Researcher: The target is a GNAT family acetyltransferase from Eubacteriales, with this sequence: MIIEIAQSKDEPKIAKLDYHIPPSRLGECIRSGQVYVLKDDPTKNGGQDHRLKAPVVGVLRYSLFWRTIPFLDLLYIDDAYRRQGFGTQMMHDWETEMKKRGYKYVMTSTQADESAWQFYEKLGYHKVGGFLPPEQEAEELIYLKQLKLTEEG

The starting minibinder is: GEEEIFEILAKHGYSREVFEEALEAALKAIEEGKSLEEQFEAFLDTVWAAGVRLGLSKGAFSEELIELLEEELERRSQ

A model of the two together, with the target as the first chain:
């Protein structure tokens, strides 16, 4: 299993998992370095073609809230790959890169009637607010985590 | 091929008109010299927008569709 920043060649495979935004907007996110992918390492073949054919089985996409705060928009792991720690590892890799780039905070959100907030709290996020989006019955809860900058601390 | 792509879209409730609009958008991108990724995006943006407008399943974005679409766009770019 490989976690890496997505490249433009990955977009067709990502689009089948991340259909929450137009594909052209997904492409913009990829080109801006705002997408990570979980790829299944095809050790079955062991050959030179496995990288070109590696399925994308997980996606992490973020944007910049207020243009300055990394905000996790999507973390998705294909059902067959869940509950193996890959979501935690993708979050860790993303947070490490955001910290390396000098960001002091990261954010995300989740619906109040979903259990994802437990996942974020275990990762050191805490609730800082909420709102009721249009056409959504459950409140959207806003979560925040402060990153420690190694160069400063 | 083209007809295989339409058949996948049709299984998910998309009309031939939507397919033709999507193909036309991709062909325009080819004529403008845009990258394969941009051609792909032009096609799929049209399908995505139609799905939102009509309440259709986005499950049409299968690996089979993506592979067939890439092959078709590469063929037409030559």
């Amino acid at each position: 299993m490989i976690i890496e920043i997505a490249q433009s060649k990955d977009e067709p495979k990502i689009a089948k998992l991340d259909y929450h935004i137009p594909p052209s907007r997904l492409g913009e996110c990829i080109r801006s370095g705002q997408v990570y992918v979980l790829k299944d390492d095809p050790t079955k073949n062991g050959g030179q073609d496995h990288r070109l054919k590696a399925p994308v089985v997980g996606v992490l996409r973020y944007s910049l809230f207020w243009r300055t705060i990394p905000f996790l928009d999507l973390l998705y792991i294909d059902d067959a790959y869940r509950r193996q720690g890959f979501g935690t590892q993708m979050m860790h890799d993303w947070e490490t890169e955001m910290k390396k780039r000098g960001y002091k905070y990261v954010m995300t959100s989740t619906q109040a009637d979903e259990s994802a907030w437990q996942f974020y709290e275990k990762l050191g996020y805490h609730k800082v607010g909420g709102f009721l989006p249009p056409e959504q019955e459950a409140e959207e809860l806003i979560y925040l985590k402060q990153l420690k900058l190694t160069e400063e601390g | 091929g083209e007809e295989e792509i339409f058949e996948i879209l049709a299984k998910h409730g998309y009309s031939r008109e939507v397919f033709e609009e999507a193909l036309e958008a991709a062909l325009k991108a080819i004529e403008e010299g845009k990258s394969l990724e941009e051609q792909f995006e032009a096609f799929l943006d049209t399908v995505w927008a139609a799905g939102v407008r009509l309440g259709l399943s986005k499950g049409a974005f299968s690996e089979e569709l993506i592979e067939l679409l890439e092959e078709e766009l590469e063929r037409r770019s030559q």

Modeller: Every structure here, and every gain, loss or lack of effect, is computed rather than measured.

Researcher: The first candidate is W48L. The binder's Trp48, in helix 3, hydrogen-bonds to the target backbone at Tyr19 and Ile21 and lies against Ile21, Pro22 and Pro23. What does leucine do?

Modeller: It is predicted to impair binding severely, and no reliable bound arrangement emerges. Leucine is smaller and its side chain cannot donate a hydrogen bond, so it probably gives up both surface coverage and polar anchoring. The starting design remains the incumbent.

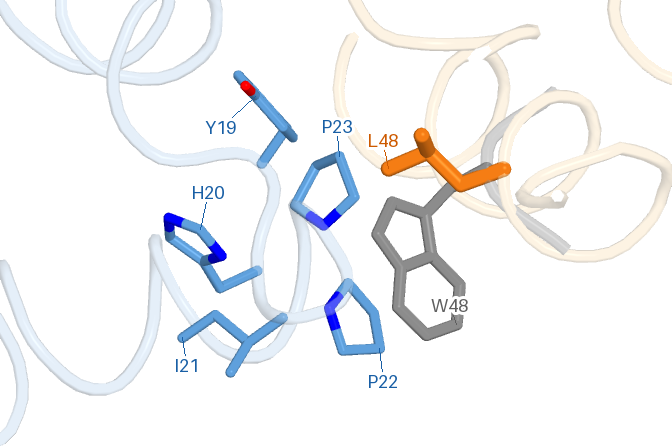
W48L is overlaid on the earlier pose beside target residues Tyr19 to Pro23, with the old side chain gray, the new one orange and the target's residues blue. Only one of the repeated predictions is pictured each time, with dashes for its possible hydrogen bonds; the discussion ignores those that don't recur across predictions.

Researcher: What about E37D/E41Y/W48Q? Besides Trp48, this changes binder Glu37, which grazes target Ser8 and Glu11, and binder Glu41, which contacts target Glu11, Pro23 and Ser24 and forms a salt bridge with Arg31.

Modeller: It underperforms badly in silico and cannot be placed with confidence. Losing the tryptophan ring is a plausible cause, but the three effects cannot be separated.

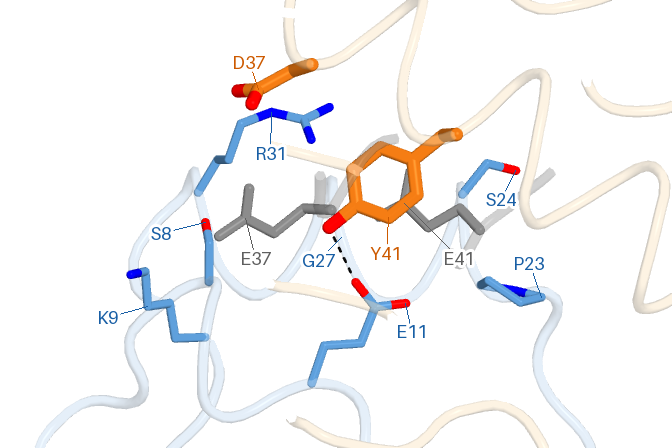
E41Y and E37D are shown with target residues including Ser8, Glu11, Pro23, Ser24 and Arg31.

Researcher: E41H/D45R/W48M changes Glu41 and Trp48 along with binder Asp45, which hydrogen-bonds to the backbone and side chain of target Ser24. How does it fare?

Modeller: The combination is predicted to be very harmful, leaving no dependable complex. Methionine lacks the indole's hydrogen-bond donor and arginine lacks aspartate's acceptors, so either could contribute.

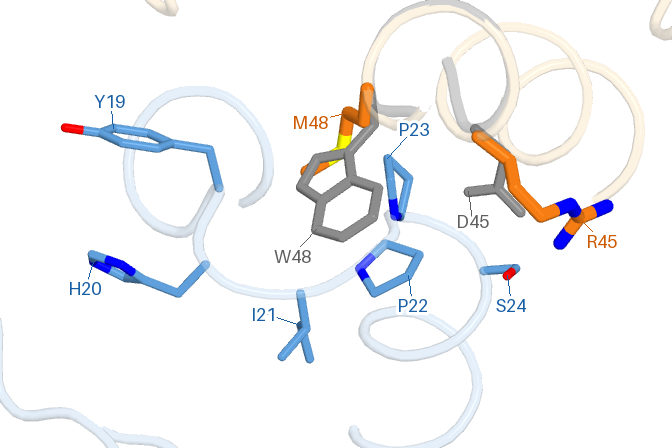
W48M and D45R are laid onto the earlier pose near target residues Tyr19 to Ser24.

Researcher: And E41Y alone? The binder's glutamate pairs with target Arg31, but also sits near the like charge of target Glu11.

Modeller: This is predicted to improve binding greatly, and it becomes the incumbent. Tyr41 hydrogen-bonds to target Glu11 and rests against Pro23 and Ser24. Binder Phe61 also gains contact with target Glu11 and Ala15, and binder Glu63 with target Pro12. Replacing a repulsion with a hydrogen bond apparently outweighs the lost salt bridge. The accompanying mutations in E37D/E41Y/W48Q evidently mask this benefit.

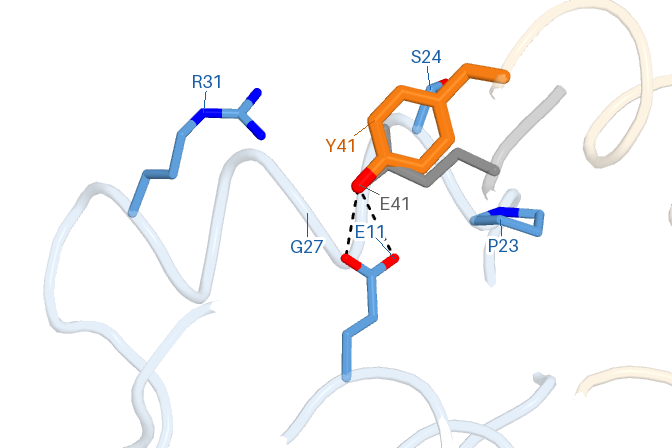
E41Y is shown with target Glu11, Pro23, Ser24, Gly27 and Arg31.

Researcher: On that background comes Q39A/S57P/F61Y. Binder Gln39 has no lasting target contact. In the binder's loop, Ser57 brushes target Tyr19, while Phe61 meets target Glu11, Pro12, Ala15, Tyr19 and Pro23.

Modeller: The candidate outperforms the incumbent in silico, so all three mutations carry forward. Tyr61 adds a hydrogen bond to target Glu11 and keeps the ring's contacts except Tyr19. Ala39 and Pro57 make no persistent contact. The new bond may explain the gain, though alanine could favor the helix and proline could stiffen the loop. None is tested alone.

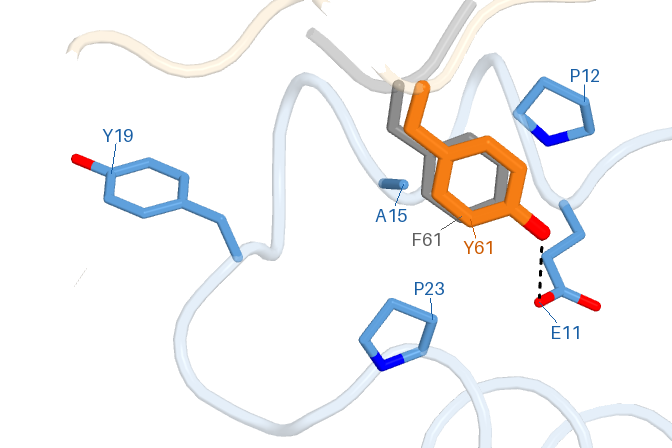
F61Y is shown with target Glu11, Pro12, Ala15, Tyr19 and Pro23.

Researcher: How about W48L/K58I/Y61N? Along with those two aromatics, it replaces binder Lys58, which touches target Lys16 and Tyr19 and hydrogen-bonds to the Lys16 backbone.

Modeller: It is predicted to impair binding sharply, with no trustworthy placement on the target. W48L is already damaging alone in the starting design, so this says little about the other two.

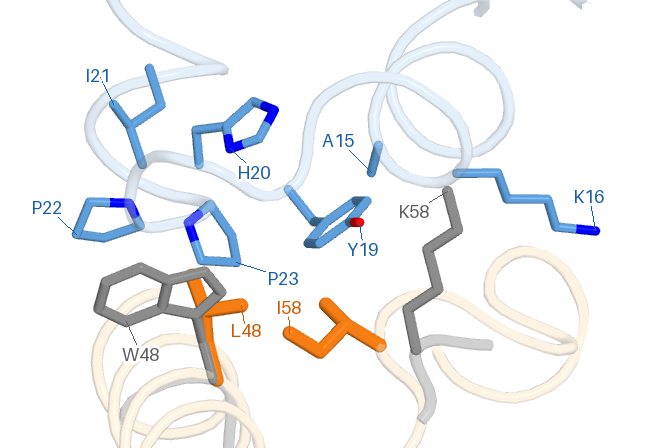
W48L and K58I are overlaid on the earlier pose near target Ala15, Lys16 and Tyr19 to Pro23.

Researcher: Y41Q puts glutamine in place of the tyrosine that bonds to target Glu11 and lies against Glu11, Pro23 and Ser24. What happens?

Modeller: Glutamine is predicted to be very harmful, and the bound position becomes uncertain. It can donate a hydrogen bond too, so the ring's reach and rigidity probably matter as well.

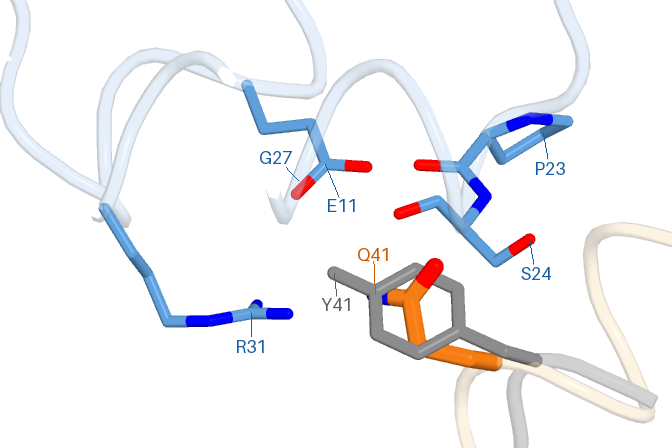
Y41Q is shown with target Glu11, Pro23, Ser24, Gly27 and Arg31.

Researcher: And Y41L, with a hydrophobic side chain facing those same target residues?

Modeller: It underperforms by a wide margin in silico. Leu41 still touches target Pro23 and Ser24, but the bond to Glu11 is gone. Binder Tyr61 also loses its hold on Glu11, and binder Glu63 leaves target Pro12. This suggests that Tyr41 helps seat the neighboring interface.

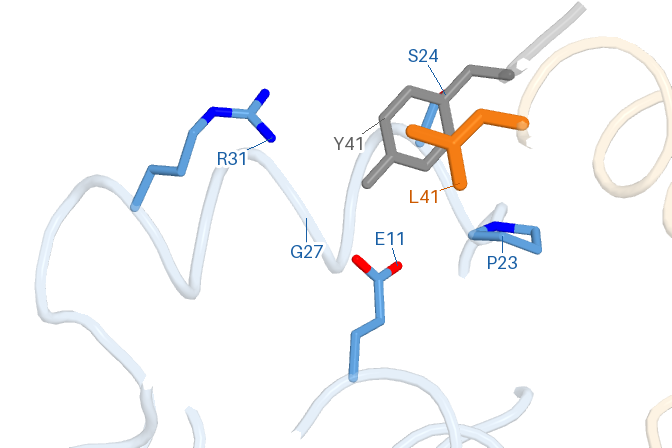
Y41L appears beside target Glu11, Pro23, Ser24, Gly27 and Arg31.

Researcher: D45I/W48V/S62F replaces the binder's partners for target Ser24 and the Tyr19 to Pro23 stretch, plus binder Ser62, which only skims target Pro12.

Modeller: Together they are predicted to impair binding heavily, and no convincing complex forms. All three new side chains are nonpolar, and extra hydrophobicity probably cannot replace the shape and hydrogen bonds of Asp45 and Trp48.

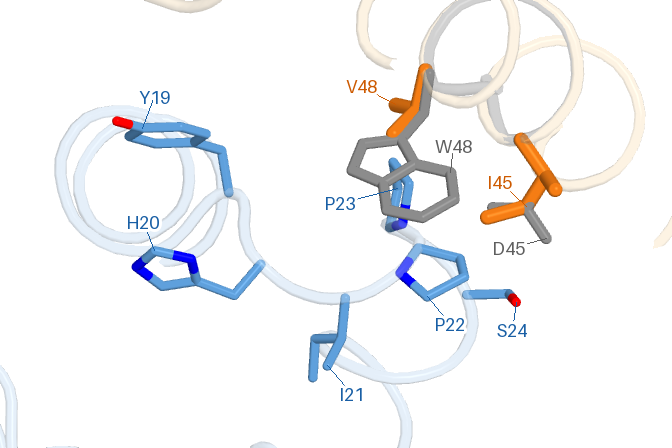
W48V and D45I are laid onto the earlier pose beside target residues Tyr19 to Ser24.

Researcher: What of D45E/W48F/K58Y? It keeps an acid facing target Ser24 and an aromatic facing Pro22 and Pro23, and replaces the lysine touching target Lys16 and Tyr19.

Modeller: In silico it underperforms greatly, without a reliable binding geometry. Glutamate's extra length and phenylalanine's lack of a donor may both disturb hydrogen bonds, though no single mutation can be blamed.

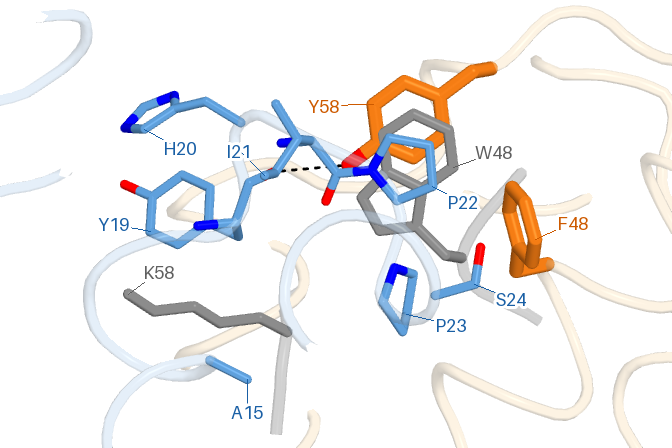
W48F and K58Y are shown with target Ala15 and Tyr19 to Ser24.

Researcher: Y41S/D45E/K58Y repeats two of those mutations, keeps Trp48 and shortens the tyrosine bonded to target Glu11. What is the prediction?

Modeller: This set is predicted to be highly harmful, and its placement is unresolved. Serine keeps a hydroxyl but probably cannot reach as far as tyrosine. Retaining Trp48 is evidently not enough.

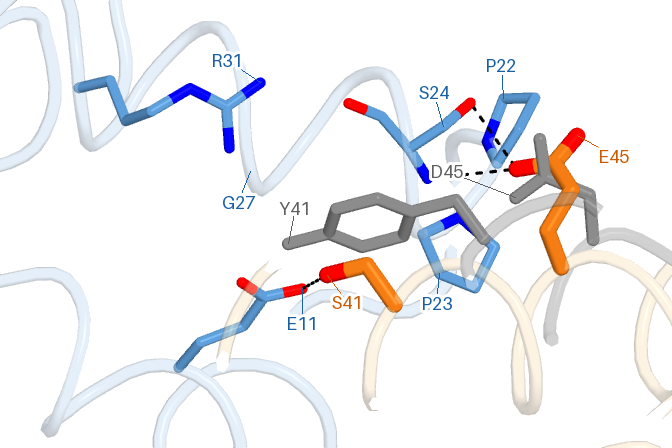
Y41S and D45E are shown with target residues including Glu11, Pro22, Pro23 and Ser24.

Researcher: D45S changes only the aspartate that hydrogen-bonds to target Ser24. How does serine compare?

Modeller: It is predicted to impair binding strongly, leaving no well-defined complex. That isolates Asp45 as important. Its carboxylate can accept hydrogen bonds from both the backbone and the hydroxyl of Ser24, which a shorter, neutral side chain probably cannot match.

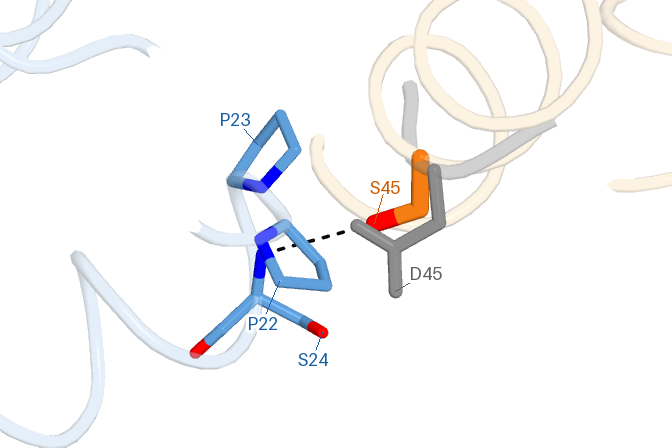
D45S is shown with target Pro22, Pro23 and Ser24.

Researcher: Next is F40I/Y41E/D45K. Binder Phe40 touches target Pro12 in the starting design but has no stable contact in the incumbent. Tyr41 and Asp45 hold target Glu11 and Ser24.

Modeller: The candidate underperforms severely in silico, with no credible docking. Likely reasons are the return of negative charge beside Glu11 and the loss of the acceptor for Ser24. The effect of F40I cannot be read from this.

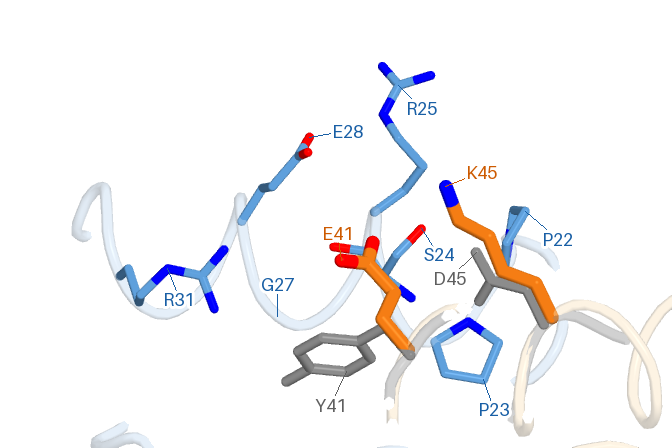
Y41E and D45K are overlaid on the earlier pose near target residues including Pro23, Ser24, Glu28 and Arg31.

Researcher: What does W48F do alone, given the tryptophan's bonds to the target backbone and its contact with Ile21, Pro22 and Pro23?

Modeller: It is predicted to be harmful, though less drastically than the other losses so far. Phe48 keeps those packing partners but loses the hydrogen bonds. A flat aromatic ring seems to do part of the job, with the larger indole and its NH supplying the rest.

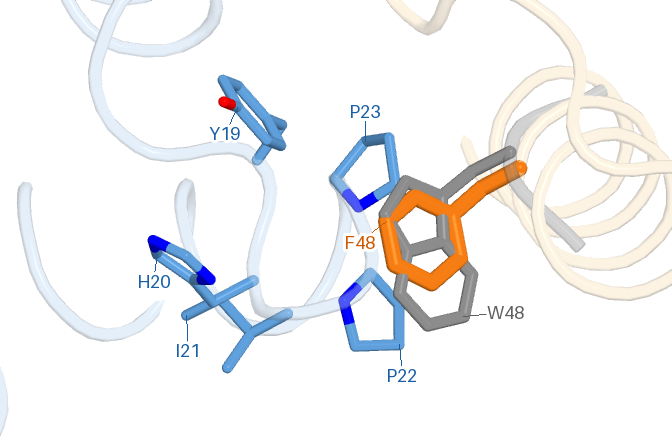
W48F is shown with target residues Tyr19 to Pro23.

Researcher: Y41I/D45E/Y61F changes both tyrosines bonded to target Glu11 and lengthens the acid bonded to target Ser24.

Modeller: That is predicted to impair binding greatly, and the binder finds no clear position. Removing both hydroxyls that serve Glu11 is a plausible cause. D45E appears only in combinations, so its own effect is unknown.

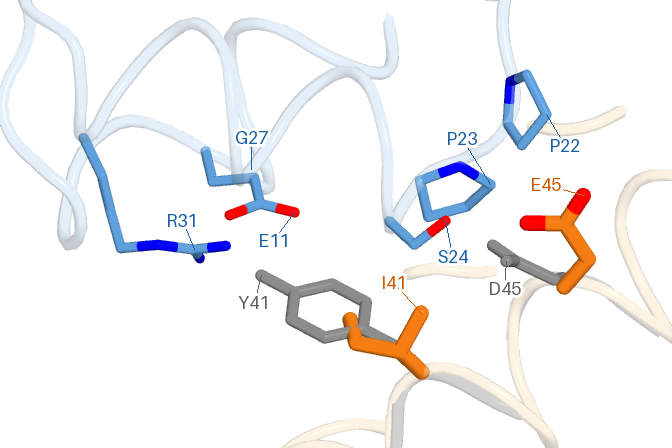
Y41I and D45E are laid onto the earlier pose near target residues including Glu11, Pro23 and Ser24.

Researcher: W48R offers a different hydrogen-bond donor where tryptophan meets the target backbone at Tyr19 and Ile21. How does it do?

Modeller: Arginine underperforms the incumbent by a long way in silico. Yet it bonds to the target backbone at Tyr19 and His20 and still lies against Ile21, Pro22 and Pro23, so the contacts alone do not explain the drop. Its flexibility, or the cost of partly burying a charge, may be responsible.

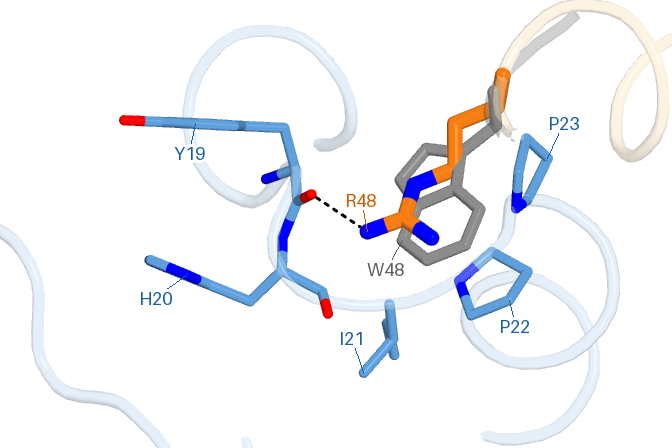
W48R is shown with target residues Tyr19 to Pro23.

Researcher: And F40V, which shrinks the helix 3 phenylalanine that has no lasting target contact?

Modeller: Valine is predicted to be helpful, and this candidate becomes the incumbent. Val40 makes no stable contact either, and binder Ile66 loses its contact with target Pro12. Nothing in the contacts accounts for the gain, although a change in the binder's own packing is possible.

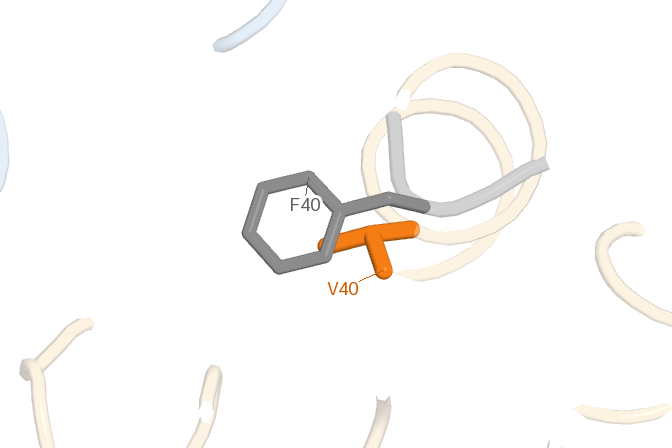
F40V is shown with no target residue close enough to be drawn.

Researcher: L44G removes the binder side chain that rests on target Pro23. What follows?

Modeller: The mutation is predicted to be very harmful. Gly44 hardly reaches Pro23, and binder Tyr61 loses its bond to target Glu11 and its packing against Glu11 and Pro12. Glycine probably leaves a cavity and may also loosen helix 3.

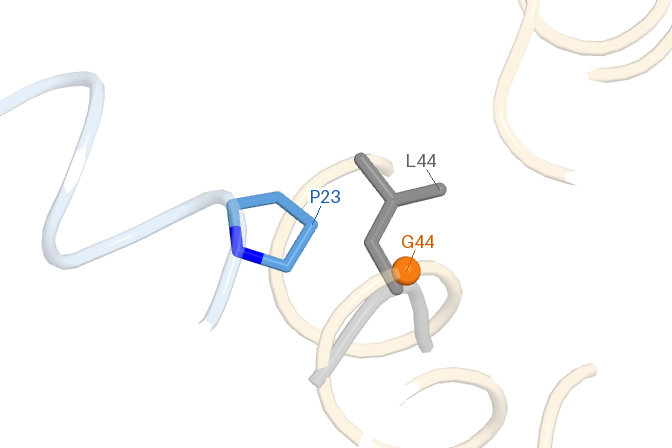
L44G is shown with target Pro23.

Researcher: What about L56I, at a binder loop leucine with no consistent target contact?

Modeller: It is predicted to be harmless, with no clear benefit, so the incumbent keeps Leu56. Isoleucine does not engage the target either, which may be why this similar side chain is tolerated.

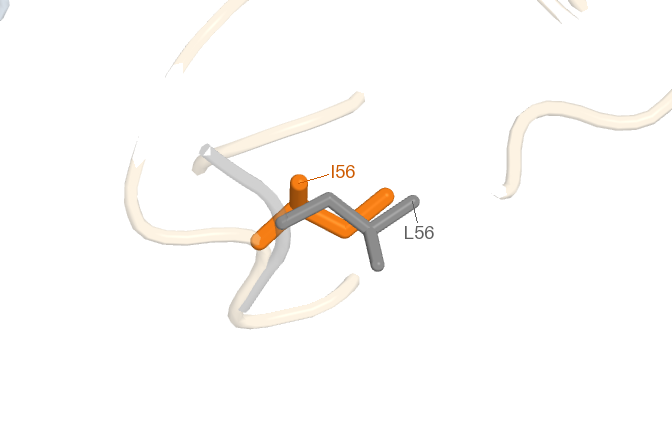
L56I is shown with no target residue near enough to appear.

Researcher: Which design is best overall?

Modeller: The one carrying Q39A/F40V/E41Y/S57P/F61Y. It far outperforms the starting design in silico, and its interface is predicted with confidence. Its sequence is: GEEEIFEILAKHGYSREVFEEALEAALKAIEEGKSLEEAVYAFLDTVWAAGVRLGLPKGAYSEELIELLEEELERRSQ

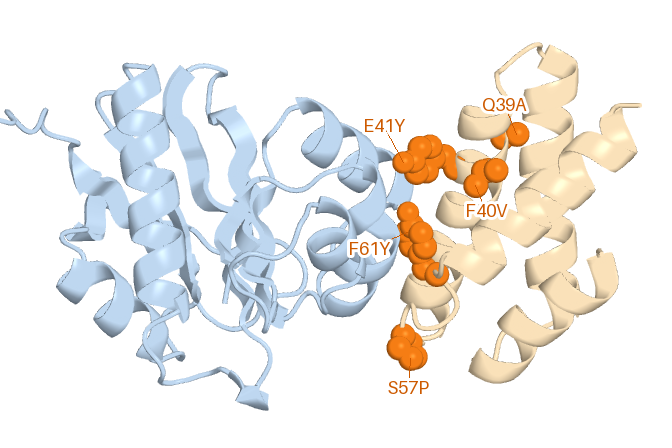
The whole final complex is shown with the target pale blue, the binder pale orange and the side chains that differ from the start as orange spheres.

Researcher: So what does this target want from a binder?

Modeller: The predictions favor a binder that surrounds target Pro23 with aromatic and aliphatic side chains and makes well-placed hydrogen bonds around it. Binder positions 41, 44, 45 and 48, along one face of helix 3, carry the interface together with loop position 61.

Position 41 favors tyrosine, whose ring covers target Pro23 and Ser24 while its hydroxyl reaches Glu11. Position 44 favors hydrophobic bulk such as leucine, and position 45 an aspartate for target Ser24. Position 48 favors tryptophan, which combines a broad ring with a donor for the target backbone. Tyrosine at 61 also bonds to Glu11, though its benefit is seen only alongside other mutations.

At the edges of the final model, binder Glu37 forms a salt bridge with target Arg31, binder Lys58 touches target Tyr19, and binder Glu63 touches target Pro12, but their individual importance is untested. Away from direct contact, positions 40 and 56 allow some change.

The predictions argue against placing an acid beside target Glu11, stripping away the Leu44 side chain or shortening Asp45 to serine. They also disfavor replacements for Tyr41 or Trp48 that offer packing without a hydrogen bond, or a hydrogen bond without the aromatic ring.